Antibody design against a polymer-forming cytoskeletal protein

The target is a polymer-forming cytoskeletal protein from Candidatus Pelagibacteraceae.

Target sequence: MVNKTKSVLVSDVKIKGNITEKESIIIDGEIEGNINAEIVETFENSFVKGNIKSKETVIGGKLKGNIDSDSVHIKKTADVDGAIKQKTLSIEEGSLLTIKTEIKK

Starting antibody Fv, with VH and VL each numbered sequentially: VH: QVQLQQSGAELSKPGASVKMSCKASGYFLTRYEMHWIKQRPGQGLEWIGYIYLSDGDTEYNQNFKDKATLTADKSSSTAYMELSSLTSEDSAVYYCARQHAFAFYWGQGTTLTVSS VL: DIQLTQSPSSLAVSAGDNVTMSCKSSQSLFSPKDKINLLAWYQQKPGQSPKLLIYWASRRESGVPDRFTGSGSGTDFTLTISRVQVEDLAIYYCHQLYDGSTFGGGTKLEIK

Structure prediction before any mutation:
């Protein structure tokens, strides 16, 4: 019997290619490609090279690419280089940002 | 960082019911479980159940199915637990905990004392 | 139901010592899907709520000192505390989320 959470975990792995997940994904590995899920969270040791499309995104690692989400939260451990399209954006002190932002309609 | 603020201590009589709360503040993901855990004085941790805040879906430890009722108010990010037909065995600290990445992040606890 | 058995139930050591405590599961906690073990360790100091130390059996939570080390796989798990300090006085619980939620009975660490 497996756990009852609906999060898909990607850790300690390198993936080249696009990821589509129905509900939520947690990333603590290296992804080269695009990510589409309802909820995307990246952990401190992650590196994502590509774009994220979701309803909710929390970035805790390195991202080189764009985010299109309703809600974006950038943690103090994050290093983000790219464009963010969001309805709401929250940024913790200490994050490294080279970003451009745009409000979603 | 999500912080969990639980309601204050309760003093109740046998046979009564009590409803306690756990409010999440800070950022949080809409699809996470709020768990409840019982700890009697000097005893270990006993899992009661959980509720998804997004849709109200619940799961209970069989030992608590007739004791605890879990509800939530999504708009206020608040989970509730009602304990019914109280006995002295229900005197304990009750914790809420957010499940995230297969681990618990705990509130400060609510102390319930049931005495005559 | 998955049972977690912690040992020893208590131990007392001097500051600076290294300690090791065990958590044994009645079933494997390894998730083939996620490639991790669904076991966590918590520290509960007197009068406080539990605090997360280790998740996925071996991943240290942010802010936890590196003298705390989780290891093991499947059914056998270990928490090691190197160079124990006075503030490490606590009860340590293991916890599984593989099927439902179960806590071990705890290991009480005292500093003499």
């Amino acid at each position: 019997m497996v756990n009852k959470t609906k999060s898909v975990l990607v850790s300690d792995v390198k993936i080249k290619g696009n990821i589509t997940e129905k509900e939520s994904i947690i990333i603590d590995g290296e992804i080269e490609g695009n990510i589409n899920a309802e909820i995307v969270e990246t952990f401190e040791n992650s590196f994502v090279k590509g774009n994220i499309k979701s309803k909710e995104t929390v970035i805790g690692g390195k991202l080189k690419g764009n985010i299109d989400s309703d809600s974006v939260h950038i943690k103090k451990t994050a290093d983000v280089d790219g464009a963010i399209k969001q309805k709401t954006l929250s940024i913790e002190e200490g994050s490294l940002l080279t970003i451009k932002t745009e409000i979603k309609k | 960082q999500v912080q969990l603020q639980q309601s204050g201590a309760e003093l109740s009589k046998p046979g009564a019911s009590v409803k306690m709360s756990c409010k999440a503040s800070g950022y949080f993901l809409t699809r996470y479980e709020m768990h409840w855990i019982k700890q009697r004085p000097g005893q270990g941790l006993e899992w009661i159940g959980y509720i998804y805040l997004s849709d109200g879906d619940t799961e209970y430890n069989q030992n608590f199915k007739d004791k605890a009722t879990l509800t939530a108010d999504k708009s206020s990010s608040t989970a509730y637990m009602e304990l019914s037909s109280l006995t002295s065995e229900d005197s304990a600290v009750y914790y809420c905990a957010r499940q995230h990445a297969f681990a618990f992040y705990w509130g400060q606890g609510t102390t319930l004392t049931v005495s005559s | 139901d998955i049972q977690l058995t912690q040992s020893p139930s208590s131990l007392a050591v001097s500051a600076g010592d290294n300690v090791t405590m065990s958590c044994k599961s009645s079933q494997s906690l390894f998730s083939p899907k996620d490639k991790i073990n669904l076991l966590a360790w918590y520290q509960q100091k007197p009068g406080q709520s539990p605090k997360l130390l280790i998740y996925w059996a071996s991943r240290r939570e942010s802010g936890v000192p590196d003298r705390f080390t989780g290891s093991g796989s499947g059914t056998d798990f270990t928490l090691t505390i190197s160079r124990v300090q006075v503030e490490d006085l606590a009860i340590y619980y293991c916890h599984q989320l593989y099927d439902g939620s179960t806590f071990g009975g705890g290991t009480k660490l005292e500093i003499k």

Every structure here is a computed model, and every binding outcome is a prediction drawn from such models rather than a measurement.

1. The starting design is the first reference. Its VH E33, in CDR-H1, grazes target K4 and T5. Does VH E33Y leave binding unchanged? Prediction: Yes, roughly unchanged, so the reference stays. The tyrosine finds no lasting partner, and the antibody shifts. VH F28 meets target H73 and VH R31 pairs with target E56, while VH Y27 and A101 lose their contacts. These changes may cancel out.

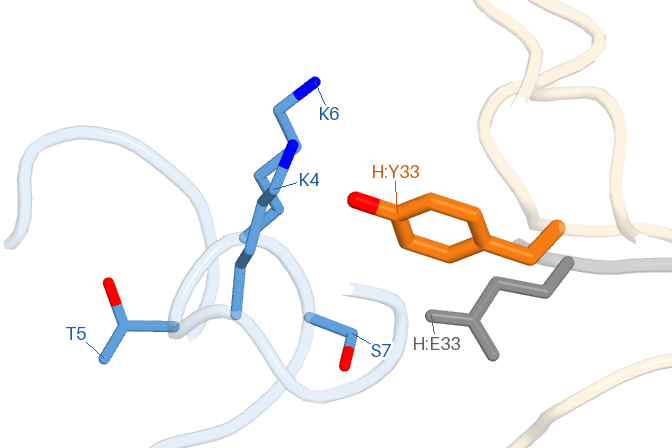
VH E33Y near target K4, T5 and K6, with the old side chain gray, the new one orange and target residues blue. In every panel, a dashed line is a polar contact in that particular model; the text counts only contacts that most of the models share.

2. VL W56, in CDR-L2, rests on target L9 and F43, while VL S31 and L38 make no stable contact. After VL S31G, L38I and W56Y, does the antibody attach better? Prediction: No, it attaches far less well. No reliable binding arrangement emerges. The smaller ring may cover the hydrophobic patch poorly, though the other swaps could contribute.

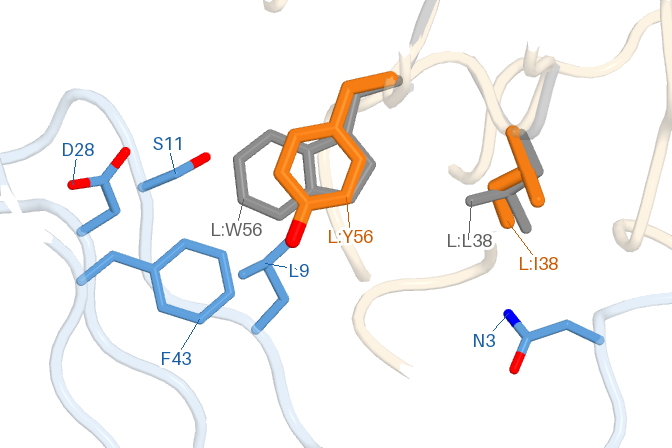
VL W56Y and L38I, overlaid on the reference pose near target L9 and F43.

3. VH Y27 lies against target V58 and H73, VL Y98 brushes target M1 and V2, and VL L38 has no regular partner. Is the mutant with VH Y27N, VL L38M and VL Y98N an upgrade or a downgrade? Prediction: Neither; a sideways move, and it is not kept. None of the new residues holds a contact, suggesting that both tyrosines are dispensable here.

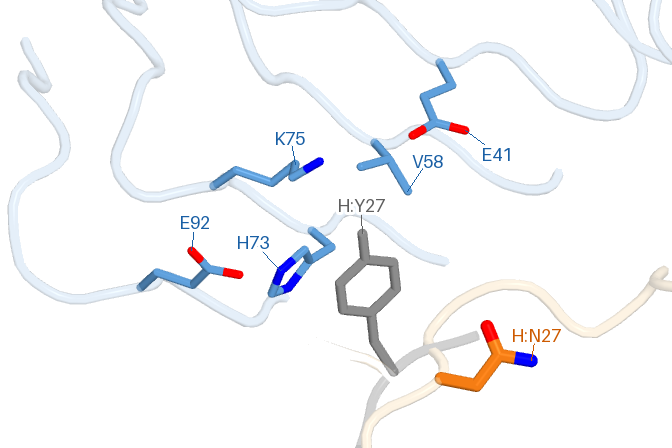
VH Y27N beside target V58 and H73.

4. VH L29 leans on target I39, VH Q99 skims target T5, and VL Y98 grazes target M1 and V2. Do VH L29I, VH Q99K and VL Y98F push affinity up or down? Prediction: Down, sharply. The complex becomes uncertain. An added lysine could be repelled by target K4 and K6, but this mutant cannot single out a cause.

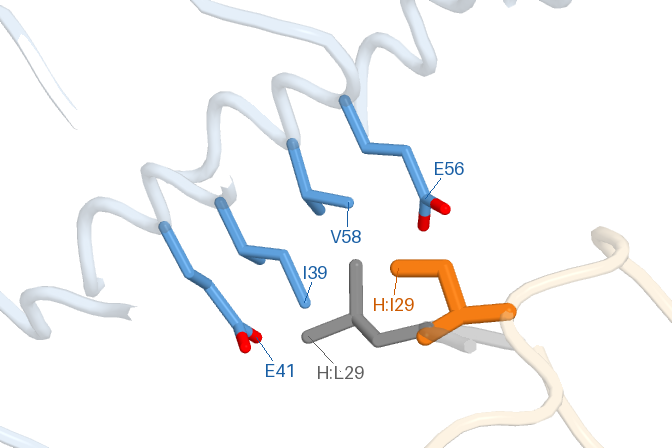
VH L29I near target I39, E41 and V58.

5. VL D99, in CDR-L3, just reaches target M1 and K4. Does VL D99S leave binding unchanged? Prediction: Yes, essentially, and the reference stands. Serine hydrogen-bonds to the backbone of target M1, but a bond to a probably mobile chain end may be worth little.

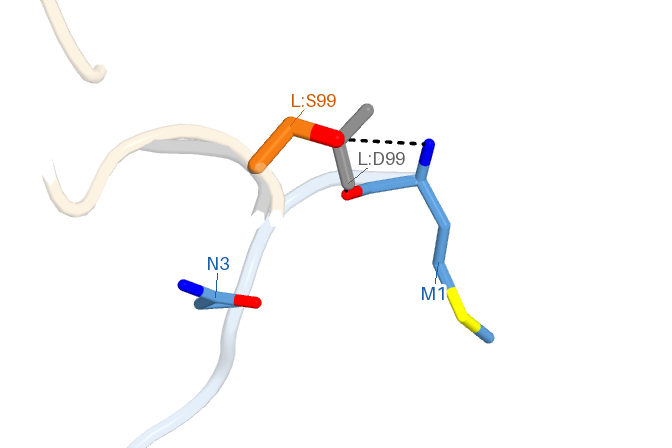
VL D99S near target M1 and N3, with the old binder overlaid on the new pose.

6. VH L29 contacts target I39, VL R59 forms a salt bridge with target D28, and VL L97 has no consistent partner. Does the antibody attach better after VH L29K, VL R59L and VL L97T? Prediction: No, much less well. Its placement is unresolved. Leucine cannot keep the salt bridge, and lysine brings charge to a hydrophobic contact; either could hurt.

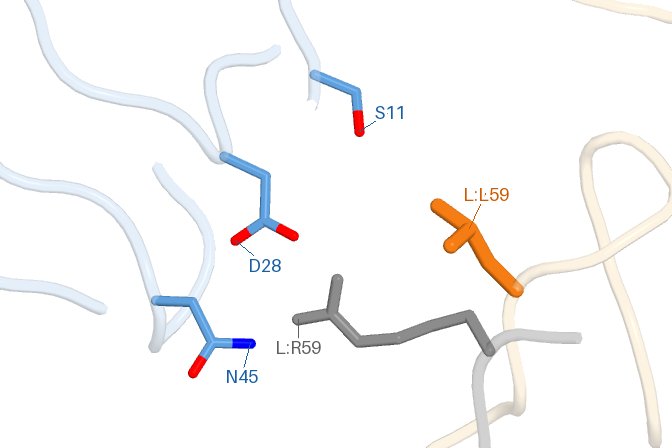
VL R59L near target S11, D28 and N45.

7. VL I36 sits against target L9, VL R59 pairs with target D28, and VL G100 brushes target K4. Are VL I36Q, R59Y and G100P together an upgrade or a downgrade? Prediction: A large downgrade. The model gives no dependable complex. Losing the charge pair may be compounded by a polar group beside target L9 or by proline constraining CDR-L3.

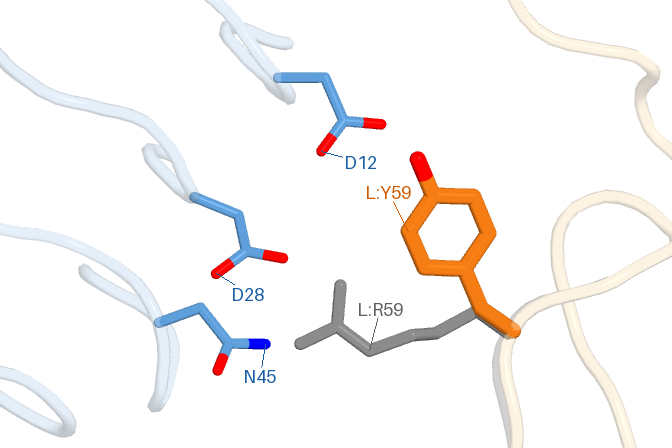
VL R59Y, overlaid on the reference pose near target D12, D28 and N45.

8. VL R59T alone replaces the CDR-L2 arginine that pairs with target D28. Does it push affinity up or down? Prediction: Down. The antibody has no clear placement. Threonine is short and neutral, and all three mutants lacking this arginine fare worse, suggesting that the acidic target loop favors a long, positive side chain.

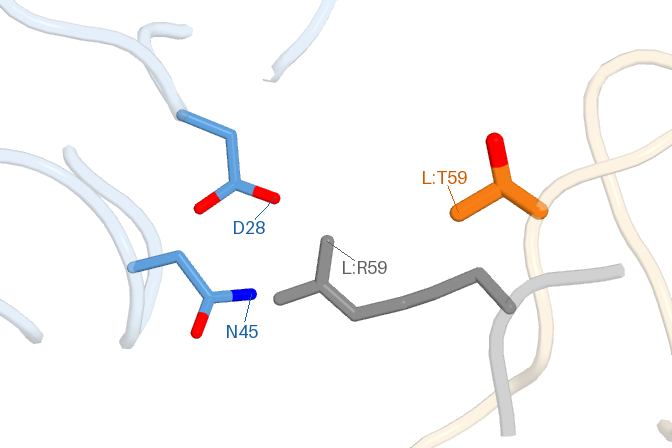
VL R59T beside target D28 and N45.

9. VH H100, in CDR-H3, hydrogen-bonds to target E41 and lies against both it and target F43. Does VH H100F leave binding unchanged? Prediction: No, binding goes down. The new contacts cannot be read reliably. Phenylalanine keeps a ring but cannot donate the hydrogen bond, probably leaving the target carboxylate without a partner.

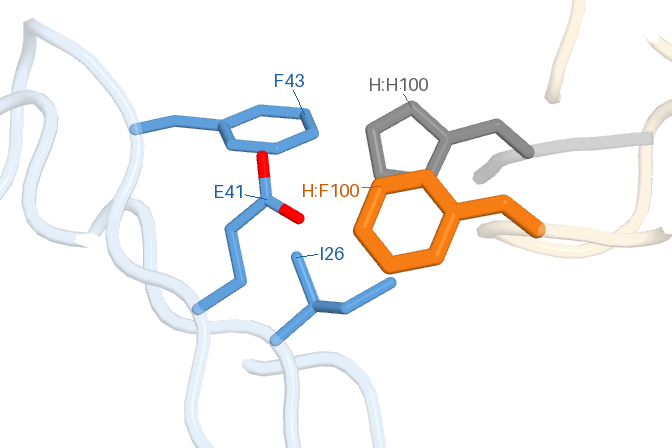
VH H100F near target I26, E41 and F43.

10. VH F102, also in CDR-H3, rests against target N3 and T5. Does the antibody attach better after VH F102S? Prediction: No, far less well. No convincing complex forms. A small, polar serine probably cannot fill the space the ring occupies against the target's N-terminal segment.

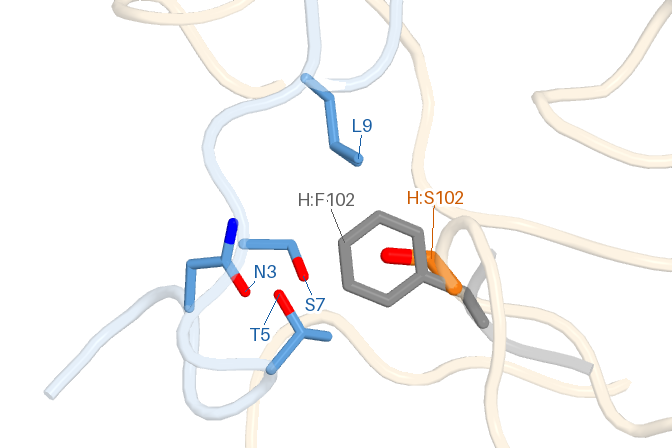
VH F102S near target N3, T5 and S7.

11. VL D34, in CDR-L1, lightly touches target S7, V8 and L9. Is VL D34N an upgrade or a downgrade? Prediction: An upgrade, and this mutant becomes the reference. Asparagine hydrogen-bonds to the backbone of target K6 and V8 and settles against target S7 and V8. Its amide can both donate and accept hydrogen bonds, which likely suits an exposed strand better than a carboxylate does.

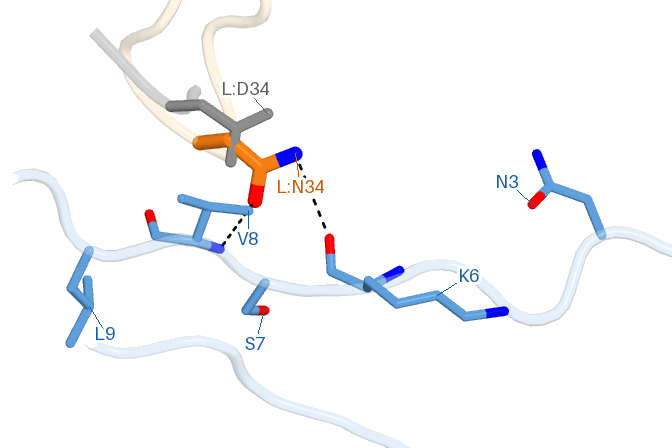
VL D34N alongside target K6, S7 and V8.

12. VL W56 now covers target V8, V10 and F43, framework residue VL Y55 also meets that phenylalanine, and VH Y50 has no lasting contact. Do VH Y50H, VL Y55L and VL W56I push affinity up or down? Prediction: Down, by a wide margin. The binding geometry is left in doubt. Aliphatic side chains may be poor substitutes for broad rings around target F43, although no swap is tested alone.

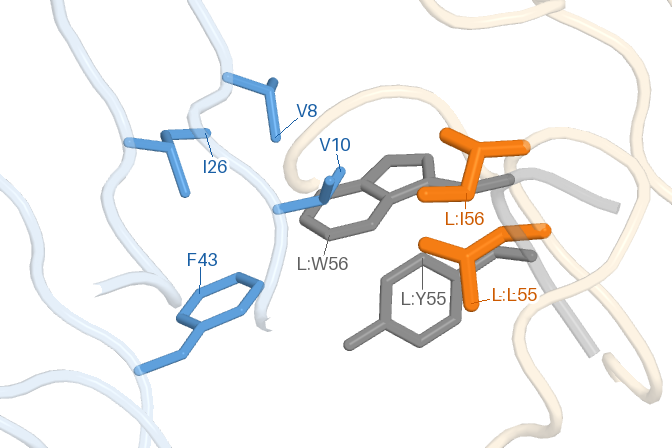
VL W56I and Y55L near target V8, V10 and F43.

13. VH F28 grazes target E56, VH R31 lies against target K4, and VH H100 bonds to target E41 while touching target F43. Do VH F28I, R31K and H100F leave binding unchanged? Prediction: No, binding falls steeply. No trustworthy arrangement appears. VH H100F is unfavorable by itself in mutant 9, so the missing hydrogen bond is probably part of the cause.

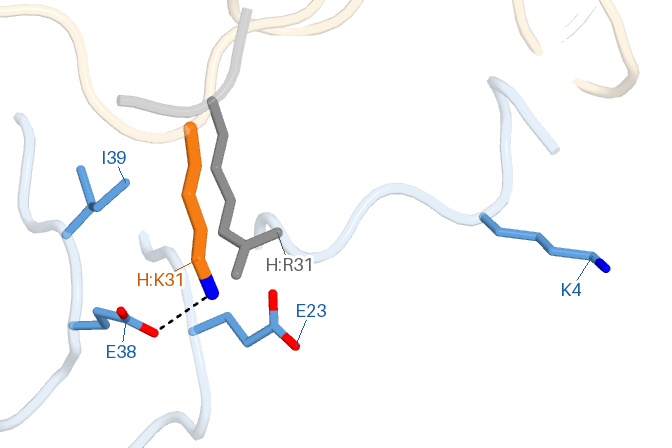
VH R31K near target K4, E23, E38 and I39.

14. VH F28 only skims target E56, and neither VH Y50 nor VL K35 has a steady partner. Does the antibody attach better after VH F28G, VH Y50R and VL K35R? Prediction: Yes, it attaches better, and all three swaps join the reference. The glycine still skims target E56, and neither arginine holds a contact. Elsewhere, VH E33 gains a salt bridge to target K6, VL R59 meets target F43 as VH H100 leaves it, and VL N34 loses its bond to target K6. The benefit may be indirect, as the swapped residues' contacts do not explain it.

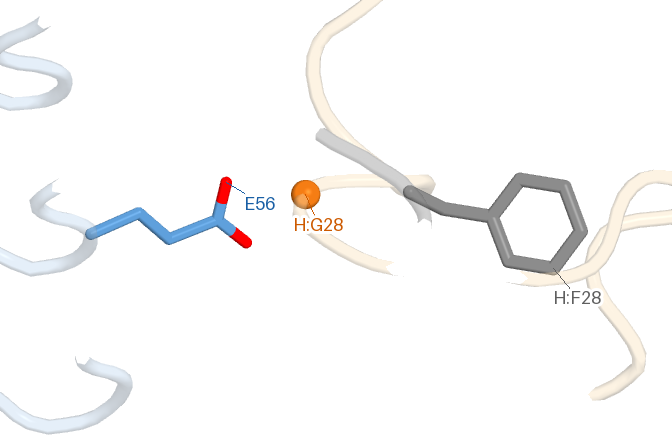
VH F28G beside target E56.

15. VL K33 hydrogen-bonds to the backbone of target K4 and K6, and VL N34 to that of target V8; both touch target S7. VH Y52 brushes target N3. Is the mutant with VH Y52H, VL K33W and VL N34Q an upgrade or a downgrade? Prediction: A severe downgrade. The tryptophan rests on target K4, the glutamine bonds to the backbone of target N3 and K6, and the histidine grazes target E23. VH Y32 also meets target I39, and VH Q99 bonds to target K6. These contacts do not readily explain the drop, though the original CDR-L1 bonds may fit the strand better.

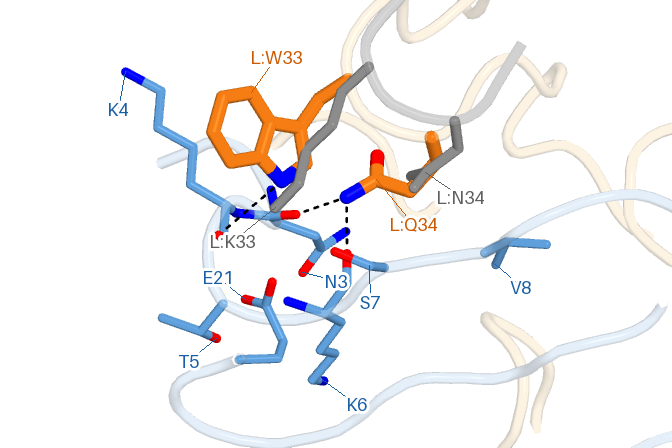
VL N34Q and K33W near target N3, K4, K6 and V8.

16. VH R31 touches target I39 but sits near the like charge of target K55. VH E33 forms a salt bridge with target K6, which VH Q99 only grazes. Do VH R31Y, E33Y and Q99E push affinity up or down? Prediction: Up, making this the new reference. VH Y31 lies against target I39, K55 and E56, VH Y33 meets target K4, and VH E99 takes over the salt bridge. VH Y52 and D55 also engage target K4, and VH E59 reaches target M1. Easing repulsion while keeping target K6 paired may explain the gain, but the credit belongs to the set.

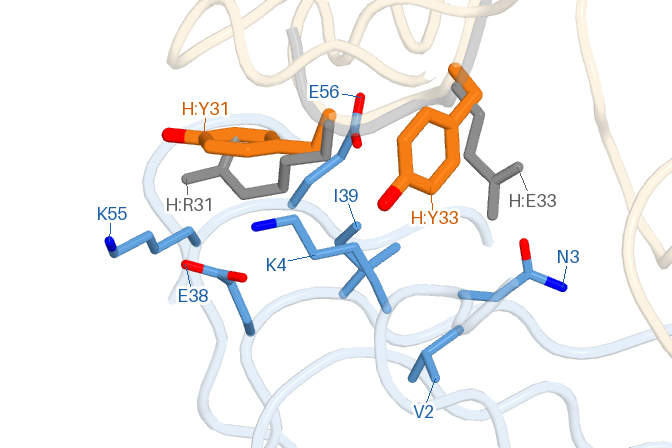
VH R31Y and E33Y near target K4, I39, K55 and E56.

The best design overall is mutant 16, predicted to bind far better than the start, with a confidently modelled interface. It carries VH F28G, R31Y, E33Y, Y50R and Q99E, plus VL D34N and K35R.

Final sequence: VH: QVQLQQSGAELSKPGASVKMSCKASGYGLTYYYMHWIKQRPGQGLEWIGRIYLSDGDTEYNQNFKDKATLTADKSSSTAYMELSSLTSEDSAVYYCAREHAFAFYWGQGTTLTVSS VL: DIQLTQSPSSLAVSAGDNVTMSCKSSQSLFSPKNRINLLAWYQQKPGQSPKLLIYWASRRESGVPDRFTGSGSGTDFTLTISRVQVEDLAIYYCHQLYDGSTFGGGTKLEIK

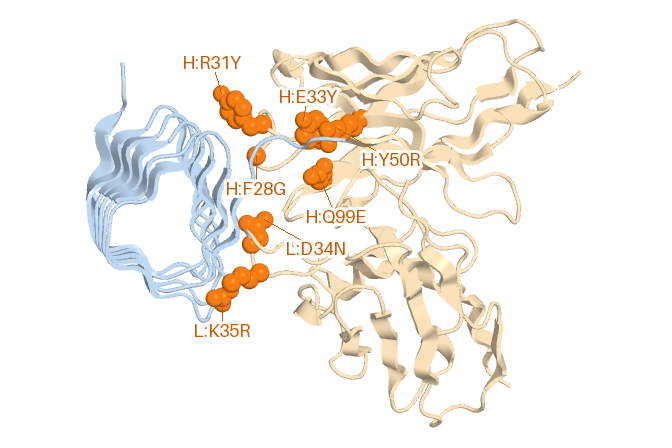
The whole final complex, with the target pale blue, the binder pale orange and side chains that differ from the start as orange spheres.

What does this target want from a binder? Along its N-terminal strand, the predictions favor backbone hydrogen bonds from VL K33 and especially VL N34, with a large hydrophobic side chain at VH 102 against target K6 and V8. They also favor a hydrogen-bonding histidine at VH 100 for target E41, and arginine at VL 59 for target D28 and E44.

Combined swaps give softer support for VL Y55 and W56 around target F43, tyrosine at VH 31 near target K55, and an acid at VH 99 for target K6. In the final model, VH R50 also bonds to target V2 and N3, and VL R35 pairs with target D12, though their separate value is untested.

The predictions argue against shrinking VH F102, removing the polar groups of VH H100 or VL R59, or enlarging VL K33 and N34 together. They also suggest caution about trimming the rings around target F43 or placing positive charge beside the target's lysines.